Engineer: The target is uracil phosphoribosyltransferase from Lactobacillus delbrueckii subsp. bulgaricus, and the binder is a 69-residue minibinder.

Target sequence: MGKFTVLNHPLIQHKLTIIRRKETGSNEFRRIVGEIAGLMTYEITRDLPLQDVEIETPMGKTVQKELAGKKLTIVPILRAGMGMVNGVLEMIPSAKVGVVGMYRDEETLKPVEYFFKVPKDVTERECLVVDPMLATGGSANLAIEALKKRGVTDIKLAVLVAAPEGVKAVQDEHPDVDIYAAALDDKLLPNGYIFPGLGDAGDRIFGTK

Starting binder: SRQRRINEIFDQAAGLDDKRQLRYILLLVAAYNGEDVDDWLEDVKDEDLTAEDLMDKLDEIFEDDDDDR

Co-folded model of the target and the binder:
């Protein structure tokens, strides 16, 4: 049974406020997105299994802990999710990085998958899907569905800001997926933007209009 | 370093249209997976690598079953 968790750590809240400011430029925005992603990784991995390992410190031999269980694949949703990847990798350098890209069908106005690249062993890995924004939930649901169609069973979703509508959409479609957010914002606006949000994360990361 | 290289790729992608930017995004995926992408970055700047070329390179990267770093 999947859960929805808001990561209320004061440092995450502080950094999120910086990137919410319209004045924050693209270089600082991207840097801080990575910092938040790293802090979120620390919280998301709280329940990972550990195993004993024999090591030698400069003072002598000892038994300590290392991560056990499945290895990680990071799956950014194009294009804004690319901004979160480096922060996760700095915490878990052994992770592999896939990618999922979506486009909107111009006649139906619904997202469709046009690009999907993941490691061949993805079915043996935990997948962390990342995107700064969980707005309608359409892209997240499609990405999770694509992973499930390829046999992945262990999927989590991490976002910076979420609208309640997007959380519900993912929970309704994928009740088995844990969702982590740095913030749960008030609502979706009629134009599909999250309020108060942070604007268009893709534009702010990539310097587009 | 990987961080410096990642930042350079983002800087090169900044402000480009979607088609040009996609090639840099695919290059980011390769860099994130530990590839030395310096020559590929120069080829993308010169428009000598297509998105299809980069997707083929990603397929090769993902066919390797290497140990984690």
């Amino acid at each position: 049974m999947g859960k929805f968790t808001v990561l209320n750590h004061p440092l995450i809240q502080h950094k999120l406020t910086i990137i919410r400011r319209k004045e924050t430029g693209s270089n600082e925005f991207r840097r801080i997105v990575g910092e938040i992603a790293g802090l979120m990784t620390y919280e998301i991995t709280r329940d990972l299994p550990l195993q004993d390992v024999e090591i030698e410190t400069p003072m002598g031999k000892t038994v300590q802990k290392e991560l056990a269980g499945k290895k990680l694949t990071i799956v950014p949703i194009l294009r804004a999710g690319m901004g979160m990847v480096n922060g996760v990798l700095e915490m878990i350098p052994s992770a592999k990085v896939g990618v999922v890209g979506m486009y909107r069908d111009e006649e139906t106005l619904k997202p469709v998958e046009y690009f999907f690249k993941v490691p061949k062993d993805v079915t043996e890995r935990e997948c962390l899907v990342v995107d700064p924004m969980l707005a309608t939930g359409g892209s997240a649901n499609l990405a999770i569905e694509a992973l499930k169609k390829r046999g992945v069973t262990d999927i989590k979703l991490a976002v910076l800001v979420a609208a309640p509508e997007g959380v519900k959409a993912v929970q309704d479609e994928h009740p088995d997926v844990d969702i982590y957010a740095a913030a749960l914002d008030d609502k979706l606006l009629p134009n599909g933007y999250i309020f108060p949000g942070l604007g268009d994360a893709g534009d702010r990361i990539f310097g587009t209009k | 370093s990987r961080q410096r290289r990642i930042n350079e790729i983002f800087d090169q992608a900044a402000g480009l249209d979607d088609k040009r930017q996609l090639r840099y995004i695919l290059l980011l995926v390769a860099a994130y997976n530990g590839e030395d992408v310096d020559d590929w970055l120069e080829d993308v700047k010169d428009e000598d690598l297509t998105a299809e070329d980069l997707m083929d390179k990603l397929d090769e990267i993902f066919e390797d079953d290497d140990d984690d770093r």

What is the site like?

Analyst: Everything said here about structures and binding outcomes is computed, not measured. Binder helices 1 and 2 cover a hydrophobic patch around the target's Met82, Val97 and Phe206. Helix 4 lies along the target's stretch from Phe115 to Lys120, which mixes nonpolar and positively charged side chains. Each round makes swaps in the reference, the best binder so far, which is initially the starting design.

Engineer: Round 1 puts histidine in place of Tyr32, isoleucine in place of Leu58 and tryptophan in place of Phe62. Is that a better binder?

Analyst: No, it is predicted to be far poorer. On helix 2, His32 loses tyrosine's packing against target Met82 and the hydrogen bond to that residue's backbone. On helix 4, Ile58 only grazes the target, while Trp62 spreads onto its Lys96 and Gly98. No single swap can be blamed.

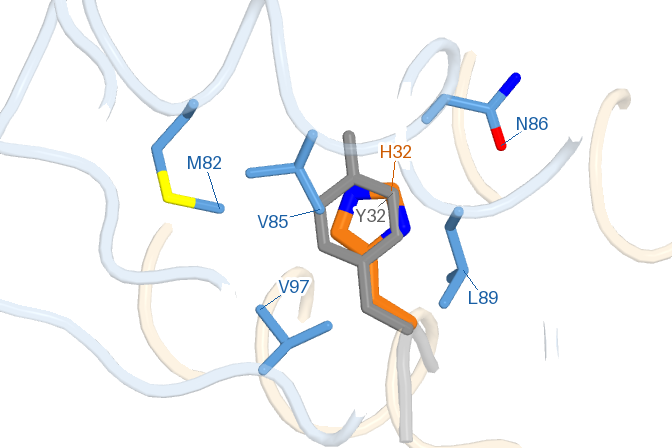
Histidine (orange) in place of Tyr32 (gray), with target Met82, Val85, Asn86, Leu89 and Val97 in blue. The close-ups each come from a single predicted structure, whose polar contacts are dashed; some don't hold up in repeat predictions, and the text doesn't count them.

Engineer: Round 2 has phenylalanine in place of Ile25, glutamate in place of Met55 and tyrosine in place of Phe62. Does that compromise binding?

Analyst: No, it is predicted to match the reference. Phe25, on helix 2, trades target Met82 for Arg79. On helix 4, Glu55 adds a salt bridge to target Lys117, while Tyr62 leaves that lysine and hydrogen-bonds to the target's Val97 backbone. Gains and losses may cancel.

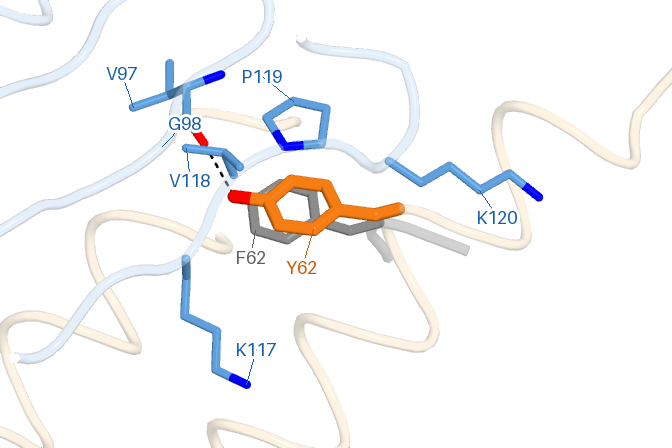
Tyrosine in place of Phe62, near target Val97, Lys117, Val118 and Pro119.

Engineer: If round 3 were built, with only tyrosine in place of Phe62, would it beat the reference?

Analyst: Probably not; they are modelled as even. The ring still rests on target Lys117, Val118 and Pro119, and its hydroxyl reaches the Val97 backbone. That bond may only repay the cost of taking the hydroxyl out of water.

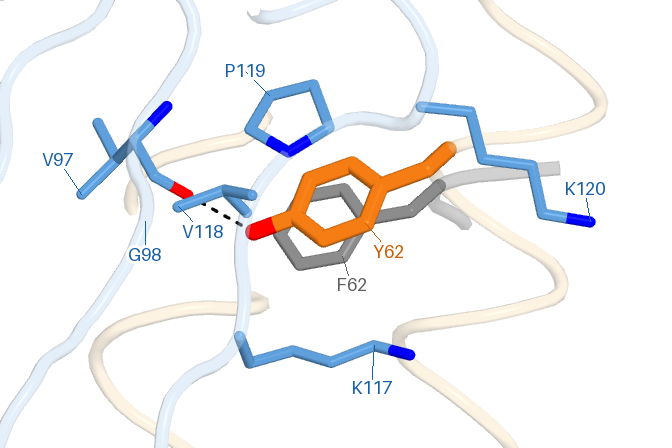
Tyrosine in place of Phe62, beside target Val97 and Lys117 through Lys120.

Engineer: Round 4 is histidine in place of Tyr32, alone. Should I worry about binding?

Analyst: A little, as it is predicted to worsen slightly. The smaller ring keeps target Val85, Asn86, Leu89 and Val97 but loses Met82, which plausibly explains the cost. This swap alone falls well short of reproducing round 1's large drop.

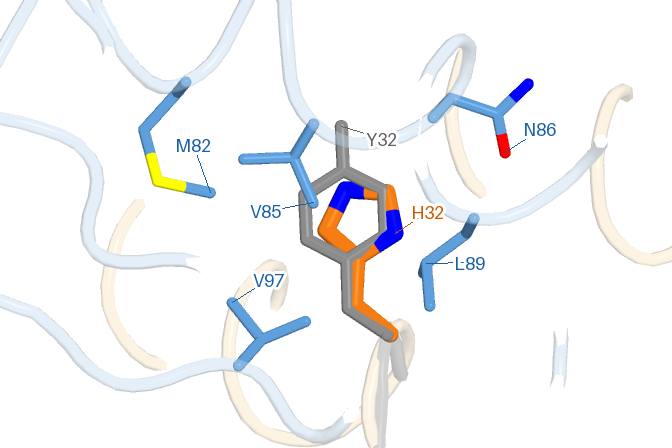
Histidine in place of Tyr32, among target Met82, Val85, Asn86, Leu89 and Val97.

Engineer: Does glutamate in place of Phe62 make a better binder in round 5?

Analyst: No, a poorer one, by prediction. Glu62 keeps target Pro119 and hydrogen-bonds to the Lys120 backbone, but gives up Lys117 and Val118. Despite the nearby lysines, this spot seems to prefer a ring's broad nonpolar face to a charge.

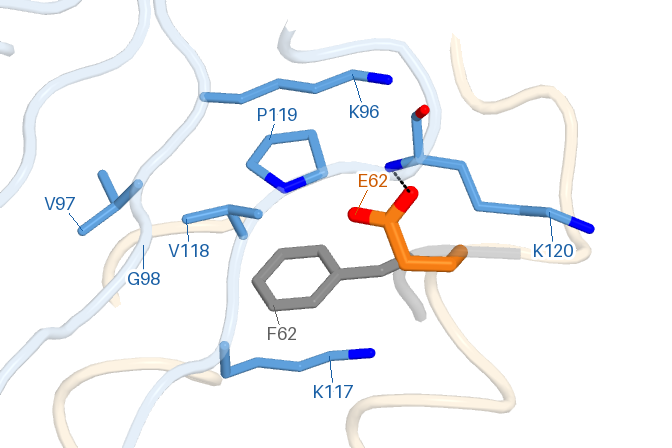
Glutamate in place of Phe62, with target Lys117, Val118, Pro119 and Lys120.

Engineer: Does round 6, histidine in place of Gln3, compromise binding?

Analyst: No, predicted binding is about the same. On helix 1, His3 preserves the hydrogen bond to target Asn86 and adds one to Glu90. Polar contacts near the binder's end may be worth little because water competes for them.

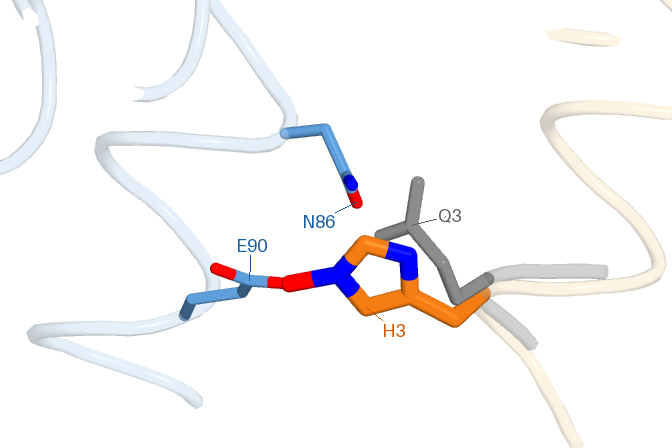
Histidine in place of Gln3, beside target Asn86 and Glu90.

Engineer: Would round 7, valine in place of Leu22, beat the reference if built?

Analyst: Probably not; it is expected to fall short. Leu22, on helix 2, only brushes target Leu78, whereas Val22 sits against Tyr103. Binder Asp17 and Asp18 also end up near the target's like-charged Glu106. That repulsion, or valine's low preference for helices, could be responsible.

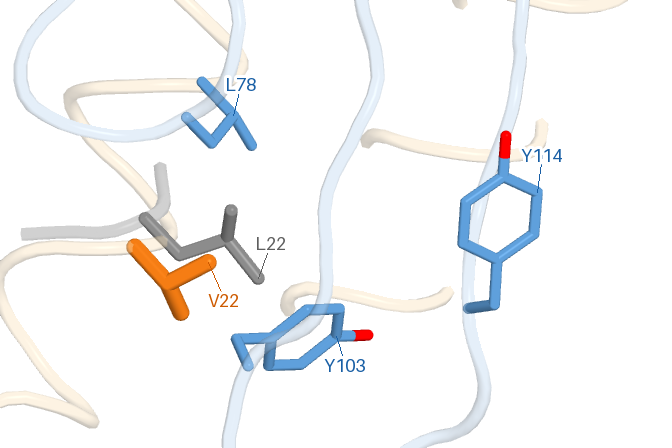
Valine in place of Leu22, with target Leu78, Tyr103 and Tyr114.

Engineer: Round 8 has glutamate in place of Phe10, phenylalanine in place of Leu22 and tyrosine in place of Asp68. Is there cause for worry?

Analyst: No, modelled binding hardly moves. On helix 1, Glu10 gives up target Met82, Ile205 and Phe206 but forms a salt bridge with the target's Arg30. Phe22 finds target Tyr114, and Tyr68, in the tail, has no lasting partner. The new contacts may offset the lost packing.

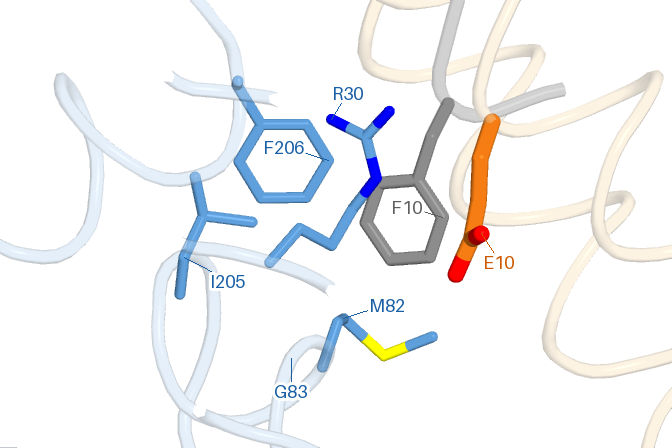
Glutamate in place of Phe10, near target Arg30, Met82, Ile205 and Phe206.

Engineer: Round 9 combines phenylalanine in place of Gln21, tyrosine in place of Phe62 and glycine in place of Glu63. Is this version better?

Analyst: No, it is predicted to bind more poorly. Phe21, on helix 2, touches target Arg79 but loses glutamine's hydrogen bond to it. Gly63 loses the salt bridge to target Lys120 and may loosen helix 4. Tyr62 keeps its packing and is neutral alone, so suspicion falls on the other two.

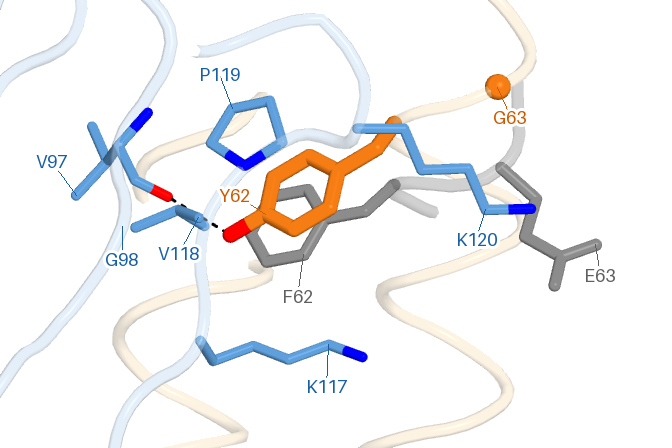
Tyrosine in place of Phe62 and glycine in place of Glu63, near target Val97 and Lys117 through Lys120.

Engineer: Does phenylalanine in place of Ile25, alone in round 10, compromise binding?

Analyst: Yes, slightly, in the prediction. Phe25 keeps target Leu78, Met82 and Phe206 and adds Arg79. However, binder Gln21 loses its hold on Arg79 and Phe206, and binder Gly15 loses its backbone bond to Phe206. The larger ring seems to displace its neighbours.

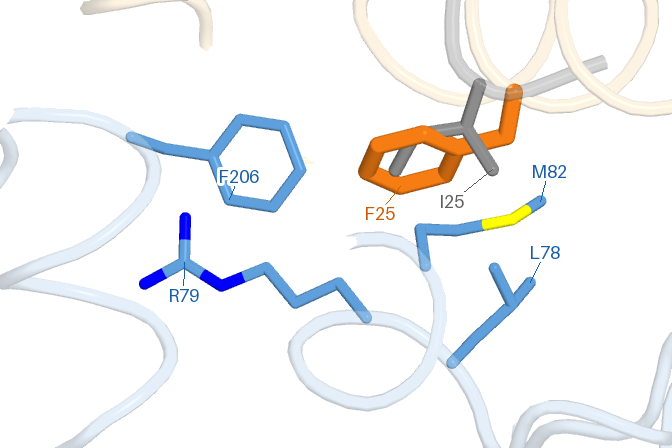
Phenylalanine in place of Ile25, among target Leu78, Arg79, Met82 and Phe206.

Engineer: Round 11 has histidine in place of Tyr32, glutamate in place of Asp39 and tyrosine in place of Phe62. Once built, would it outdo the reference?

Analyst: Probably not; they are computed to be level. His32 again loses target Met82, Tyr62 again bonds to the target's Val97 backbone, and Glu39, on helix 3, has no stable contact. Histidine's small penalty does not show here, for reasons the contacts leave unsettled.

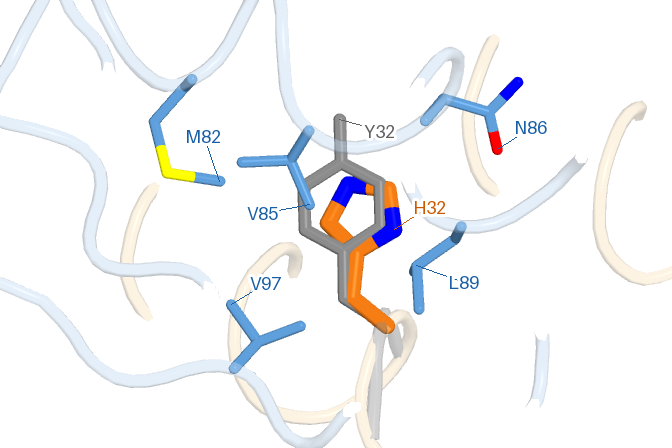
Histidine in place of Tyr32, with target Met82, Val85, Asn86, Leu89 and Val97.

Engineer: Should I worry about tryptophan in place of Met55 in round 12?

Analyst: Somewhat, since binding is predicted to weaken slightly. Trp55 keeps target Phe115 and Lys117 and adds Tyr114, but binder Phe62 slips off target Pro119. The bulky ring may shift how helix 4 sits.

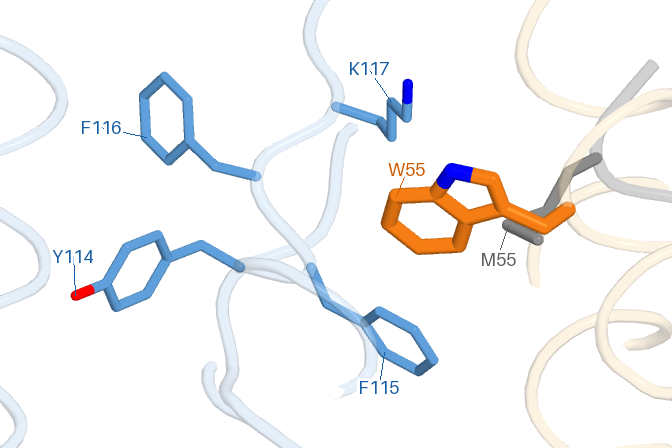
Tryptophan in place of Met55, beside target Tyr114, Phe115 and Lys117.

Engineer: Is round 13, with leucine in place of Met55, a better binder?

Analyst: Yes, slightly better by prediction, and it becomes the reference. Leu55 touches the same target residues, Phe115 and Lys117, while binder Leu22, Leu58 and Asp59 gain packing on that pair. Compact, helix-friendly leucine may let its neighbours settle closer.

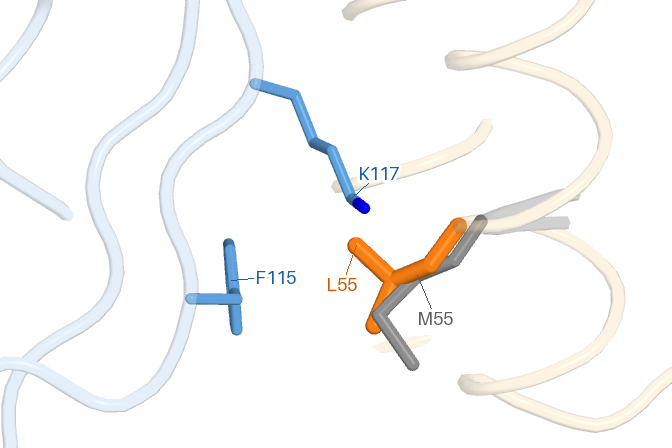
Leucine in place of Met55, against target Phe115 and Lys117.

Engineer: Round 14 adds glutamate in place of Asn7, methionine in place of Asn33 and valine in place of Phe62. Do they compromise binding?

Analyst: Yes, they are predicted to. Glu7, on helix 1, gains a salt bridge to target Arg30. But Met33, on helix 2, cannot make asparagine's hydrogen bond to the target's Val97 backbone, and Val62 loses target Val118 and Pro119. Either loss could outweigh the new bridge.

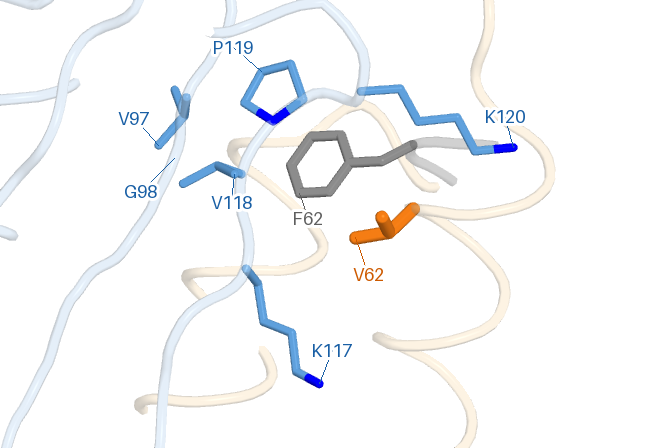
Valine in place of Phe62, near target Lys117, Val118, Pro119 and Lys120.

Engineer: Assuming round 15 were built, with phenylalanine in place of Ala14, would it beat the reference?

Analyst: Most likely, yes; predicted binding improves, and Phe14 joins Leu55 in the reference. Ala14, in the loop after helix 1, scarcely reaches target Phe206. The ring lies against the target's Ser26, Ile205, Phe206 and Gly207, probably burying surface that alanine leaves open.

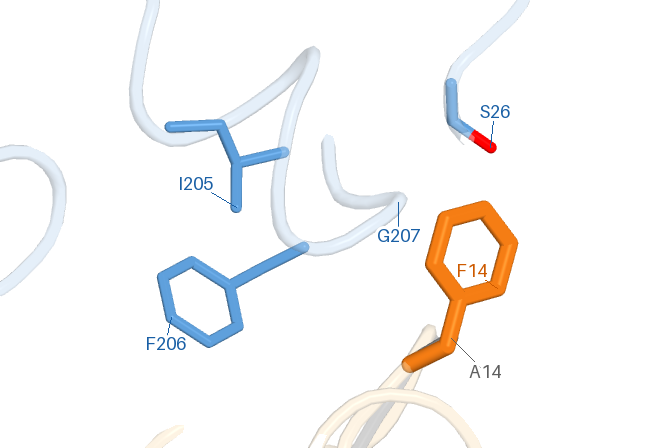
Phenylalanine in place of Ala14, with target Ser26, Ile205, Phe206 and Gly207.

Engineer: Round 16 has methionine in place of Leu22, phenylalanine in place of Leu55 and threonine in place of Asp68. Should I be concerned?

Analyst: No, computed binding stays about level. Met22 adds target Leu78, Phe55 keeps leucine's partners, and Thr68 loses a salt bridge to target Lys71. These small changes may balance, and none is kept.

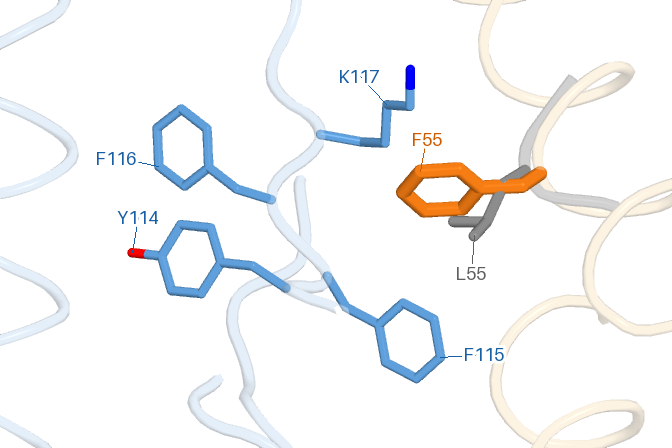
Phenylalanine in place of Leu55, beside target Tyr114, Phe115 and Lys117.

Engineer: Round 17 puts alanine in place of Phe14, serine in place of Asp38 and leucine in place of Phe62. Is that better than the reference?

Analyst: No, it is modelled as poorer. Ala14 surrenders the packing around target Phe206, a likely cause given round 15. Ser38, on helix 3, stays off the interface. Leu62 retains target Lys117, Val118 and Pro119, though its own effect cannot be separated.

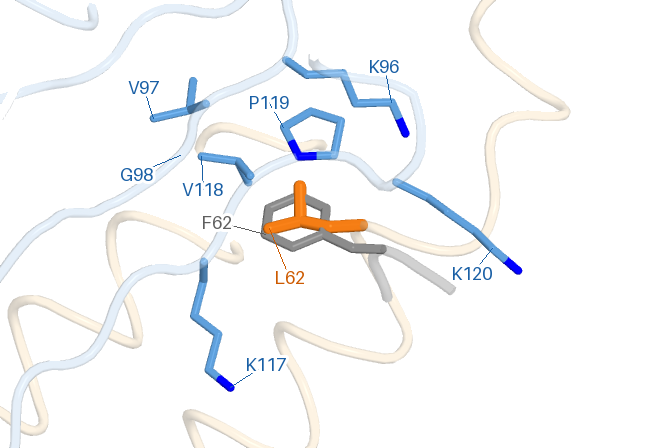
Leucine in place of Phe62, with target Lys117, Val118, Pro119 and Lys120.

Engineer: Does glutamate in place of Asp18 compromise binding in round 18?

Analyst: No, it is predicted to match the reference, which stays. Neither acid holds a target contact from this helix 2 position, so the extra length probably matters little.

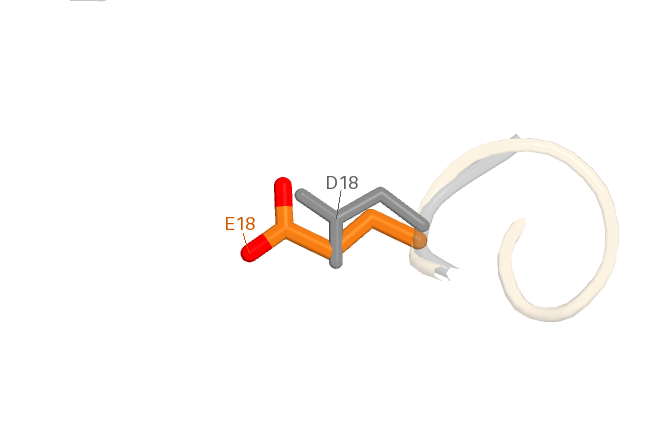
Glutamate in place of Asp18, with no target residue near enough to draw.

Engineer: Round 19 has tryptophan in place of Phe10, methionine in place of Phe14 and glutamate in place of Asp18. Would that variant beat the reference?

Analyst: Most likely, by a slight predicted margin, so all three are kept. Trp10 retains target Arg30, Met82, Ile205 and Phe206 and adds Gly83. Met14 holds only target Phe206, and Glu18 still has no partner. The broader ring at 10 may drive the gain, but no variant isolates it.

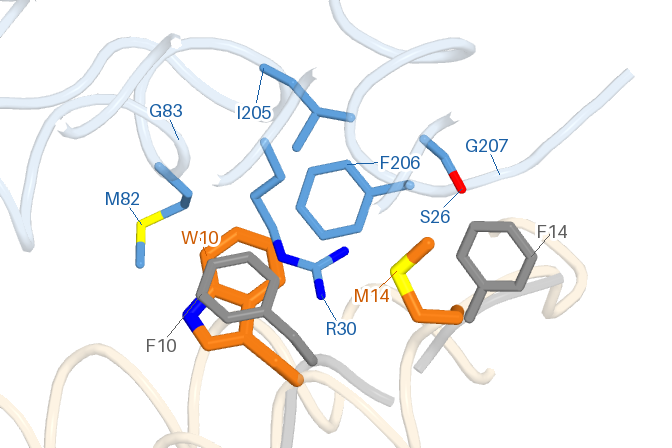
Tryptophan in place of Phe10 and methionine in place of Phe14, near target Arg30, Met82, Gly83, Ile205 and Phe206.

Engineer: Which design is best overall?

Analyst: That of round 19, which is predicted to bind far better than the start. It carries tryptophan in place of Phe10, methionine in place of Ala14, glutamate in place of Asp18 and leucine in place of Met55.

Final binder: SRQRRINEIWDQAMGLDEKRQLRYILLLVAAYNGEDVDDWLEDVKDEDLTAEDLLDKLDEIFEDDDDDR

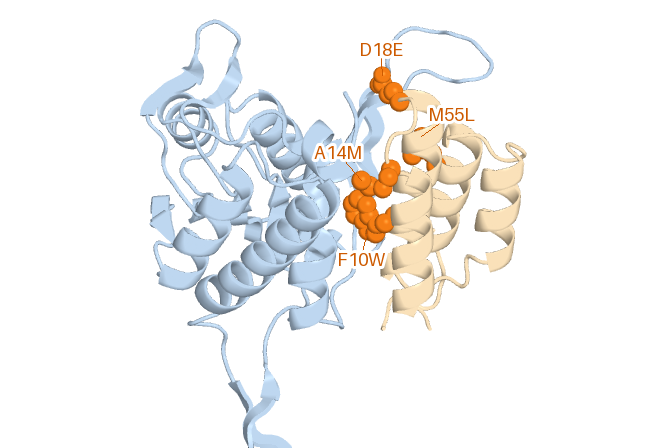
The whole final complex, with the target pale blue, the binder pale orange and the side chains that differ from the start as orange spheres.

Engineer: What does this target want from a binder?

Analyst: The predictions favor hydrophobic cover over the target's Met82, Ile205 and Phe206. In the best design, that comes from an aromatic ring at binder position 10, isoleucine at 25 and a large nonpolar side chain at 14, where phenylalanine gives the clearest gain of any single swap. Binder Tyr32 extends the cover, while Gln21 and Asn33 hydrogen-bond to the target's Arg79 and Val97 backbone, respectively. Along target Phe115 to Pro119, the predictions favor leucine at binder position 55 and phenylalanine or tyrosine at 62, with Asp59 pairing with target Lys117.

They disfavor glutamate at 62 and valine at 22 and, more mildly, histidine at 32, phenylalanine at 25 and tryptophan at 55. Extra hydrogen bonds alone bring no clear predicted benefit. Added bulk seems to pay where it covers open nonpolar surface, and is best avoided where it dislodges neighbours that already fit.